Researcher: A lone phenylalanine sits among valines and charged residues at this site on an ArsR family transcriptional regulator from Halobacteria.

The target is: MDPTSSQRYRRHSREDPRHETFQDDDVIQRVLEPLDDPDCLEILDAIDEEPLSAREIAETCDLPLSTSYRKLELLVDAGIVAQGVRLSSSGSHTSEYERLVDDVKLSVTPDGFTLRISRRDVDRR

The starting nanobody, numbered sequentially, is: QVQLVESGGGLVQAGGSLTLSCVASGRPLSKYNVGWFRQAPGKEREFVAAINSRDGSTNYADSVKGRFTISRDDAKNTVYLQMNSLKPEETAVYYCAAFQGVWDITNEGNYLYWGQGTQVTVSS

Backbone model:
């Protein structure tokens, strides 16, 4: 059964992520660098639906924990991932990582390269 | 997790000066874009000033340019907002906020970590 696209489209339209466009070469490079890394791409897939801790990411992606932290730092520095806080079942606080970006589109225009990013709307209050 | 605490607010006469401090703990503030926002009673929160983590560049709201200066002291893990020639309409709660990444530092929606705010009251 194919649910009607119009109903799902209406809900997506109400919550559309923000779009930002960049032409600064240094900014474009900072965003594209982690996206050229297979481990970073696998991490992004792992946290697509829900935030995960670094340990959960390491487990899911079959990466050493130290490697997972290094890759997460690249993604956080670019703003592709956000580091947040999760209250564990034991009452302690654990870092969790959330994906902030849906789509990245690189275009060649008469004025040069343009990077357009589809951002998720994240409530961090 | 970075935690932010503002201080330095208070009562000041119009034309006076105050310095606000935003002290961070947990993480080095040098890795964060840091912004100051303010909210007057009955109004929406608005951008005041910010400093970019990547290159140290600064942005100011038009209403405060030339009077306010944002600066960073990495050794003290602190960001300052020097406010000169204060006007009564600048009475507000001032918030320090931070985030990492390349997004627009003037947009409050990009800020993930917020302090509790400090009250500034400018009497006429």
């Amino acid at each position: 059964m194919d649910p009607t696209s119009s109903q799902r489209y209406r809900r997506h339209s109400r919550e559309d992520p923000r779009h930002e466009t960049f032409q600064d070469d240094d900014v474009i490079q900072r965003v594209l660098e982690p996206l050229d890394d297979p481990d970073c791409l696998e991490i992004l897939d792992a946290i697509d639906e829900e935030p995960l801790s670094a340990r959960e990411i390491a487990e899911t992606c079959d990466l050493p924990l130290s490697t997972s932290y290094r890759k997460l730092e690249l993604l956080v520095d670019a703003g592709i991932v956000a580091q947040g806080v999760r209250l564990s079942s034991s009452g302690s606080h654990t870092s969790e990582y959330e994906r902030l970006v849906d789509d990245v589109k690189l275009s060649v225009t008469p004025d040069g390269f343009t990077l357009r990013i589809s951002r998720r709307d994240v409530d961090r209050r | 997790q970075v935690q932010l605490v503002e201080s330095g607010g208070g009562l000041v006469q119009a034309g006076g000066s105050l310095t606000l401090s935003c002290v961070a703990s947990g993480r080095p503030l040098s890795k964060y874009n840091v912004g100051w926002f303010r909210q007057a009673p009955g109004k929406e929160r608005e951008f005041v000033a910010a400093i970019n983590s990547r290159d140290g560049s600064t942005n100011y709201a038009d209403s405060v340019k030339g009077r306010f200066t944002i600066s960073r002291d990495d050794a003290k893990n602190t960001v300052y907002l020097q406010m000169n020639s204060l006007k009564p309409e600048e009475t507000a709660v001032y918030y320090c906020a931070a985030f990492q990444g390349v997004w627009d530092i003037t947009n409050e929606g990009n800020y993930l970590y917020w302090g509790q705010g400090t009250q500034v009251t400018v009497s006429s």

How do they meet?

Modeller: All structures and binding effects here are computed predictions, not laboratory measurements. The binder's CDR3 loop makes most of the contacts, setting Val102 and Trp103 against that phenylalanine, target Phe22. Each round mutates the template, meaning the best design so far.

Researcher: How do tryptophan 103 to tyrosine and leucine 112 to isoleucine affect the bound state?

Modeller: It is predicted to be greatly destabilised. Trp103 normally lies against target Phe22, Val101, Ile117 and Arg119 and hydrogen bonds to the Gly79 backbone. Tyrosine may fit there poorly, but the variant has no reliable pose, and two residues change together.

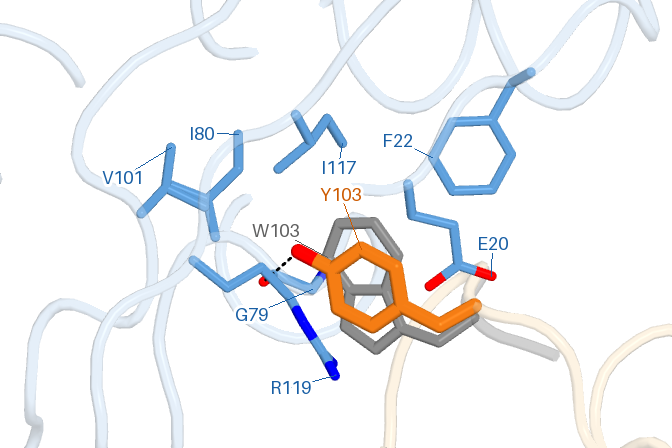
Tryptophan 103 to tyrosine, with the old side chain gray, the new orange, and target residues including Phe22 and Gly79 blue. Only one of the repeated predictions is pictured each time, with dashes for its possible hydrogen bonds; the text goes by what most predictions agree on, which may be fewer bonds.

Researcher: Is binding stronger or weaker with arginine 54 to lysine and valine 102 to isoleucine?

Modeller: Weaker, by prediction. In CDR2, Lys54 keeps a positive charge beside target Arg30. Ile102 retains valine's packing against target Phe22, Val27, Arg30 and Val31 but loses the backbone hydrogen bond to Ala78, perhaps because extra bulk displaces the loop.

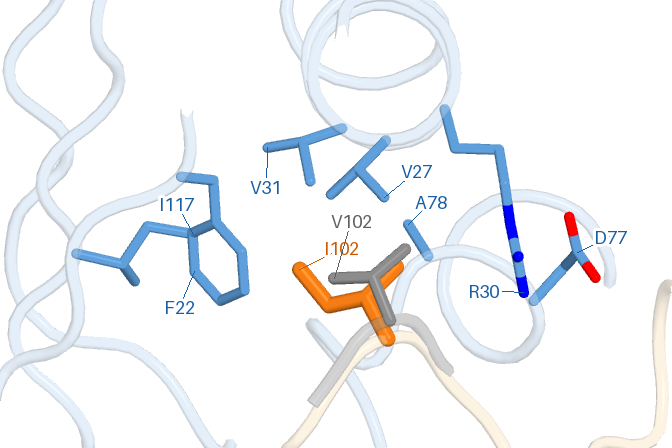
Valine 102 to isoleucine, beside target Phe22, Val27 and Ala78.

Researcher: What is your verdict on glutamine 100 to glutamate, tryptophan 103 to phenylalanine and leucine 112 to aspartate?

Modeller: Very unfavourable; predicted binding drops steeply, leaving no dependable pose. Gln100 in CDR3 hydrogen bonds to target Asp77, which glutamate could repel.

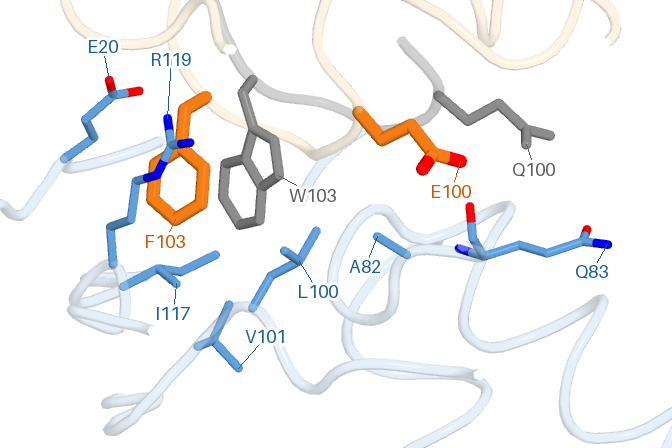
Tryptophan 103 to phenylalanine and glutamine 100 to glutamate, with target Gln83 and Ile117.

Researcher: What do arginine 54 to glutamine, glycine 109 to tryptophan and asparagine 110 to lysine do to the complex?

Modeller: The modelled complex is much less stable, and its geometry uncertain. Gly109 grazes target Arg18, and Asn110 hydrogen bonds to target Arg119. A large ring and a positive charge may sit badly beside those arginines.

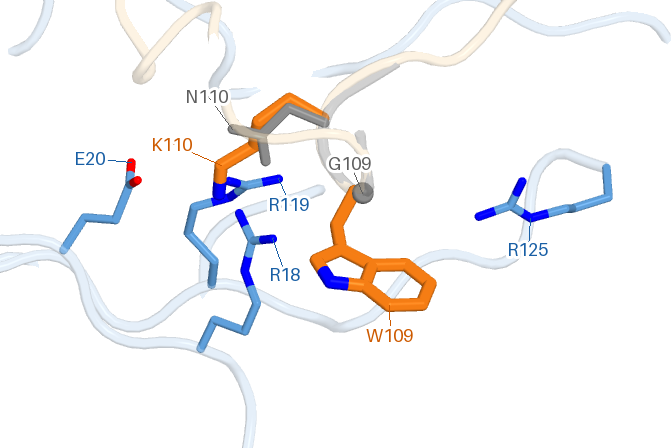
Glycine 109 to tryptophan and asparagine 110 to lysine, overlaid on the template pose near target Arg18 and Arg119.

Researcher: Do valine 102 to glutamate and asparagine 107 to serine strengthen or weaken binding?

Modeller: They are expected to weaken it. Glu102 gains a salt bridge to target Arg30 but loses the backbone bond to Ala78, and placing a charge among hydrophobic residues is probably costly. Binder position 107 makes no consistent contact either way.

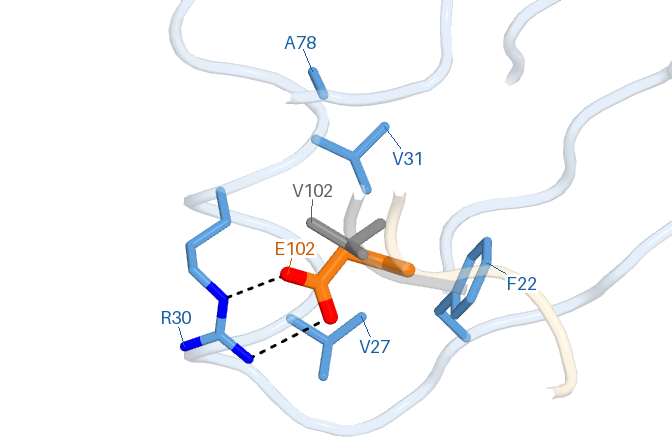
Valine 102 to glutamate, with target Phe22, Arg30 and Ala78.

Researcher: How do you judge glycine 101 to asparagine, asparagine 110 to glycine and tyrosine 113 to alanine?

Modeller: Strongly unfavourable for predicted binding, with no trustworthy pose. Gly101 skims target residues Val76 to Gly79, where a side chain may not fit. The side chains that hydrogen bond to target Arg119 and the Gln83 backbone also go, so the cause is unresolved.

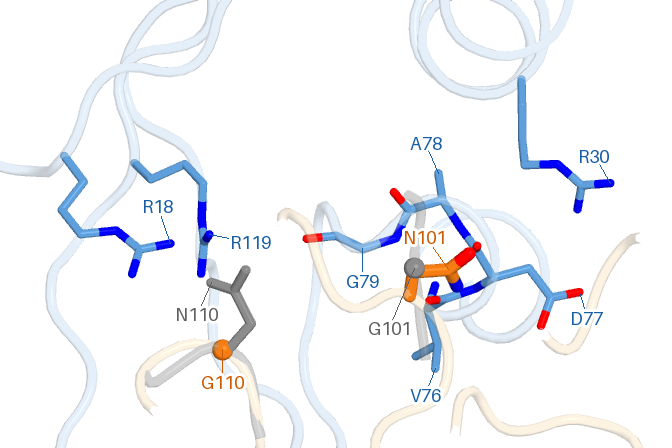
Glycine 101 to asparagine and asparagine 110 to glycine, overlaid on the template pose near target Ala78 and Arg119.

Researcher: How does the bound state respond to glycine 101 to serine and glutamate 108 to glutamine?

Modeller: It is heavily destabilised in the prediction, and the binder cannot be placed reliably. Glu108 has no regular target partner, so suspicion falls on Ser101, which may crowd the interface or restrict the loop's backbone.

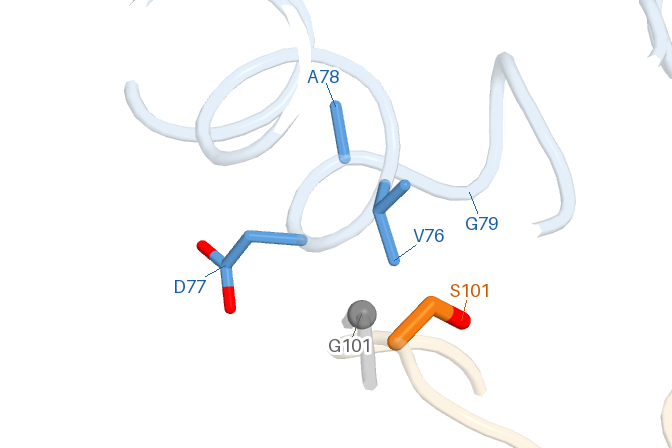
Glycine 101 to serine, beside target Val76 to Gly79.

Researcher: Stronger or weaker with glutamine 100 to serine and tryptophan 103 to aspartate?

Modeller: Far weaker, as computed, with no clear pose. Serine may not reach target Asp77, while aspartate replaces a broad ring with a small charged group on a largely hydrophobic patch.

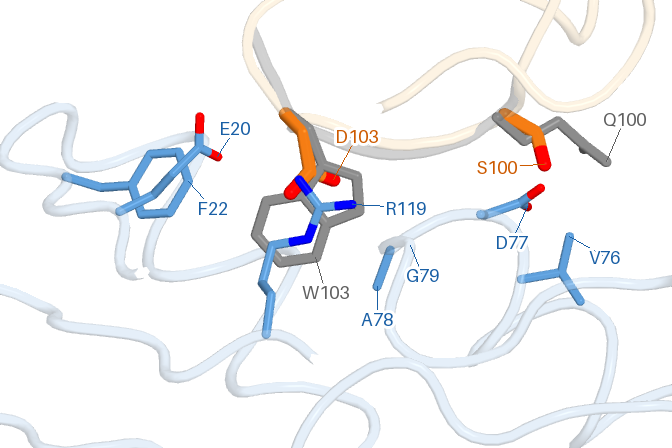
Tryptophan 103 to aspartate and glutamine 100 to serine, overlaid on the template pose near target Phe22 and Asp77.

Researcher: Your verdict on tryptophan 103 to phenylalanine and leucine 112 to aspartate?

Modeller: Neutral; predicted binding is about flat, and the template stays. In a shifted pose, Phe103 leaves target Phe22 and Gly79 but keeps Val101, Ile117 and Arg119. Where leucine hardly made contact, Asp112 forms a salt bridge to target Arg119, possibly compensating. The third round differs only by Glu100, which isolates that mutation as harmful in this background.

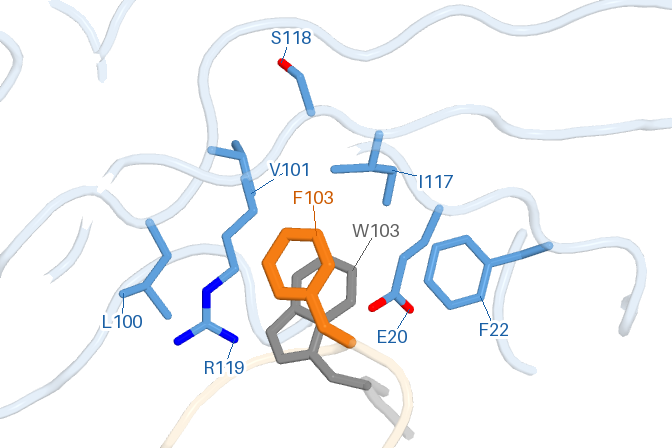
Tryptophan 103 to phenylalanine, with target Val101, Ile117 and Arg119.

Researcher: What is the impact of glycine 101 to lysine, glycine 109 to tyrosine and leucine 112 to isoleucine?

Modeller: The predicted complex is severely destabilised, and its contacts are unreliable. Two glycines that brush the target acquire large side chains, so crowding is plausible.

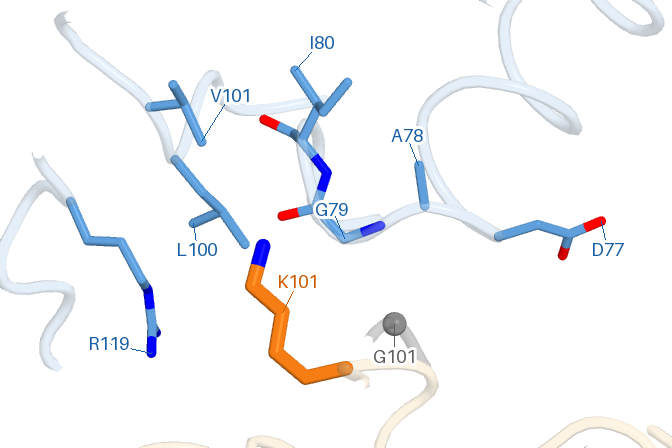
Glycine 101 to lysine, overlaid on the template pose near target Asp77 to Ile80.

Researcher: Does binding tighten or loosen with arginine 27 to serine, glutamine 100 to tyrosine and asparagine 110 to methionine?

Modeller: Modelled binding loosens greatly. The original side chains hydrogen bond to target Gln83, Asp77 and Arg119 respectively. Without a credible new pose, no single replacement can be blamed.

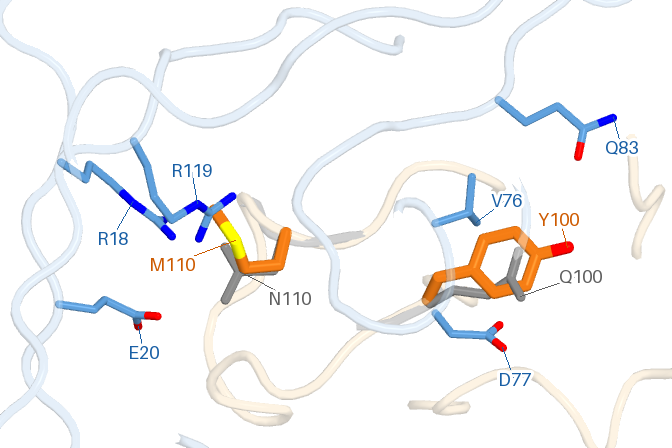
Glutamine 100 to tyrosine and asparagine 110 to methionine, overlaid on the template pose near target Asp77 and Arg119.

Researcher: How do you rate asparagine 107 to serine, asparagine 110 to lysine and tyrosine 113 to arginine?

Modeller: Very unfavourable; expected binding falls sharply, with no settled pose. Two neutral hydrogen bonding residues become positive, and Lys110 may repel target Arg119.

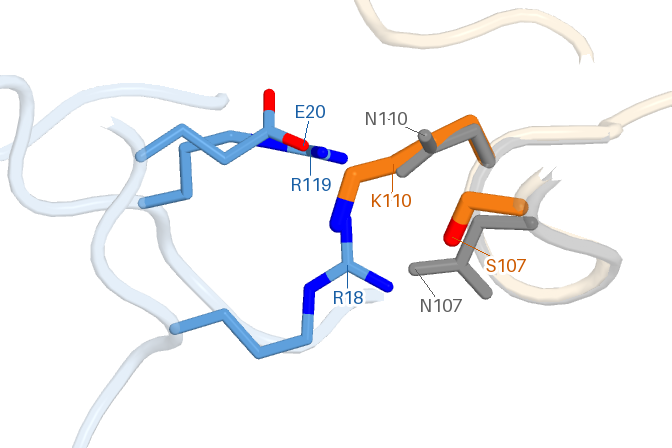
Asparagine 110 to lysine and asparagine 107 to serine, overlaid on the template pose near target Glu20 and Arg119.

Researcher: What happens to the bound state with glutamine 100 to alanine and valine 102 to isoleucine?

Modeller: It is predicted to be destabilised, and the pose is doubtful. Alanine cannot make glutamine's hydrogen bond to target Asp77, and isoleucine may again disturb the backbone pairing with target Ala78.

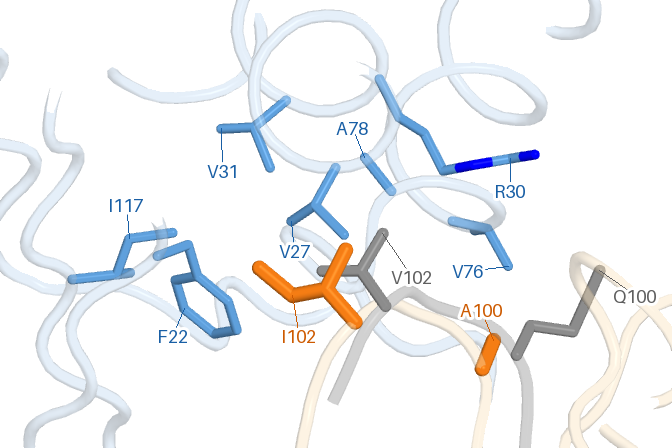
Valine 102 to isoleucine and glutamine 100 to alanine, with target Val27, Val76 and Ala78.

Researcher: Is the binder stronger or weaker with glutamine 100 to alanine, isoleucine 105 to threonine and asparagine 107 to threonine?

Modeller: Weaker, in the prediction. Ala100 touches target Asp77 without hydrogen bonding, Val102 loses its backbone bond, and the threonines make little or no contact. Binder Arg27 and Lys31 gain salt bridges to Asp77, apparently too little to compensate.

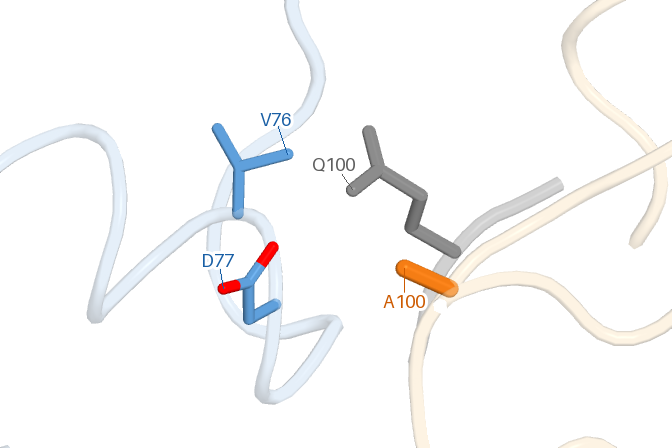
Glutamine 100 to alanine, beside target Val76 and Asp77.

Researcher: What verdict do you give arginine 27 to serine and leucine 29 to isoleucine?

Modeller: Favourable; predicted binding goes up, and this CDR1 variant becomes the template. The contacts do not explain why. Arg27's hydrogen bond to target Gln83 disappears, as does binder Lys31's salt bridge to target Glu73, and neither new residue engages the target consistently.

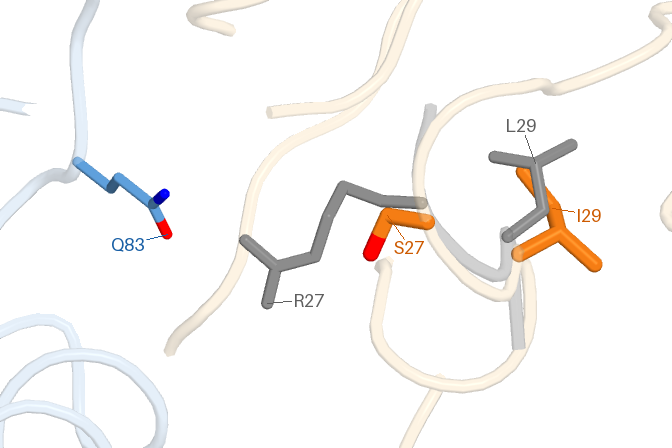
Arginine 27 to serine and leucine 29 to isoleucine, with target Gln83.

Researcher: How is the complex affected by lysine 31 to histidine, glycine 101 to valine and leucine 112 to glutamine?

Modeller: Its computed stability falls a long way, with no convincing pose. All three original residues touch the target only lightly. Every variant replacing Gly101 fares this badly, suggesting a need for glycine, although it is never mutated alone.

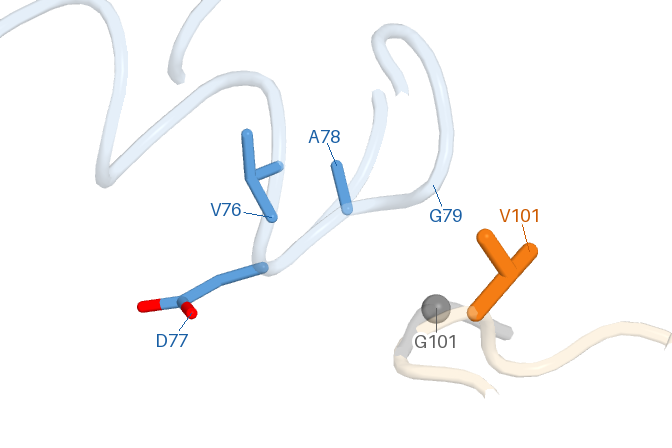
Glycine 101 to valine, overlaid on the template pose beside target Val76 to Gly79.

Researcher: Stronger or weaker with glycine 109 to alanine, asparagine 110 to glycine and tyrosine 113 to tryptophan?

Modeller: Stronger, as modelled, and all three join the template. The pose shifts: Trp113 rests against target Arg125, replacing tyrosine's bond to the Gln83 backbone, while Ala109 and Gly110 only brush target Arg119. Asn107 gains a hydrogen bond to target Glu20 and Leu112 meets target Leu100, though Val102 leaves target Phe22 and Val31. A broad aromatic ring suits arginine, but no one mutation can take the credit.

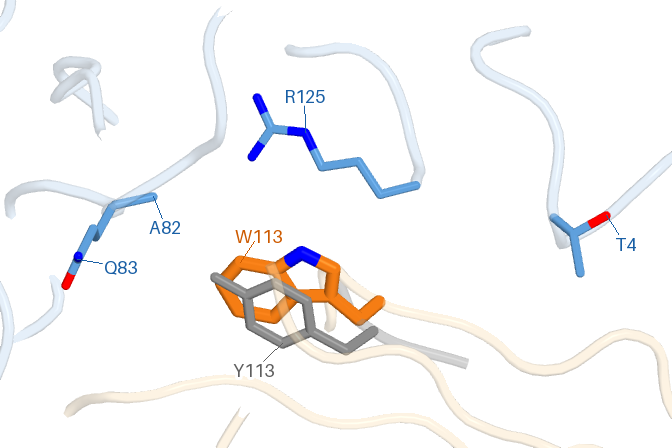
Tyrosine 113 to tryptophan, with target Gln83 and Arg125.

Researcher: How do you judge glycine 110 to asparagine and leucine 112 to aspartate?

Modeller: Very unfavourable; predicted binding drops steeply. In a shifted pose, Asn110 hydrogen bonds to target Arg18 and Arg119, and Asp112 forms a salt bridge with target Arg124. These gains seem outweighed by lost packing against target Leu100 and lost hydrogen bonds to target Arg125, Ala78 and Glu20.

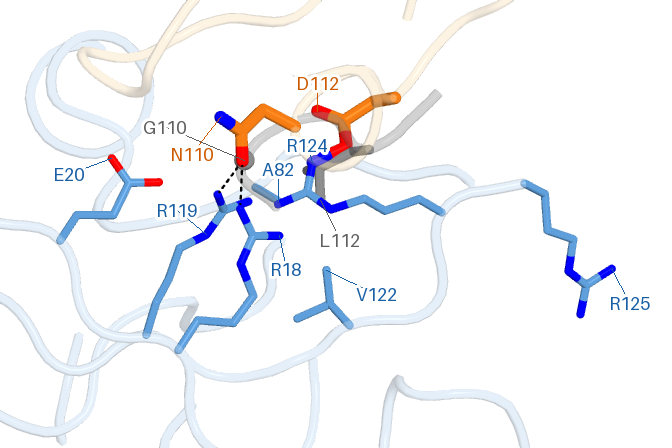
Leucine 112 to aspartate and glycine 110 to asparagine, with target Arg18, Arg119 and Arg124.

Researcher: Which design is best overall?

Modeller: The one carrying Ser27, Ile29, Ala109, Gly110 and Trp113, predicted to bind far better than the start, with a confidently modelled interface.

Its sequence is: QVQLVESGGGLVQAGGSLTLSCVASGSPISKYNVGWFRQAPGKEREFVAAINSRDGSTNYADSVKGRFTISRDDAKNTVYLQMNSLKPEETAVYYCAAFQGVWDITNEAGYLWWGQGTQVTVSS

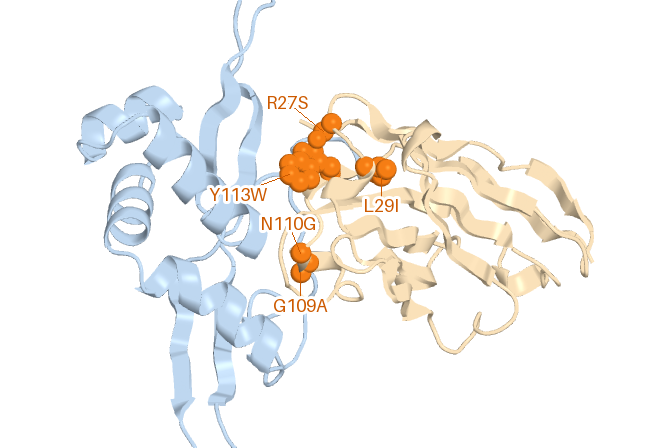
The final complex, with the target pale blue, the binder pale orange and side chains differing from the start as orange spheres.

Researcher: What does this target want from a binder?

Modeller: The predictions favour an interface carried by CDR3. Glutamine at 100 lies against target Val76, with glycine beside it at 101. A compact valine at 102 meets target Val27 and Arg30 while pairing with the Ala78 backbone. Position 103 suits a large aromatic: tryptophan covers target Phe22, Val31 and Ile117 and bonds to the Gly79 backbone, though phenylalanine is tolerated alongside Asp112.

Further along, they favour asparagine at 107 for target Glu20, small residues at 109 and 110, leucine at 112 for target Leu100, and tryptophan at 113 for target Arg125. Since the mutations come in groups, the cautions are mostly inferred: avoid side chains at 101, acids at 100, 102 or 103, bulky rings at 109, lysine at 110, and salt bridges bought at the cost of the backbone bond to target Ala78.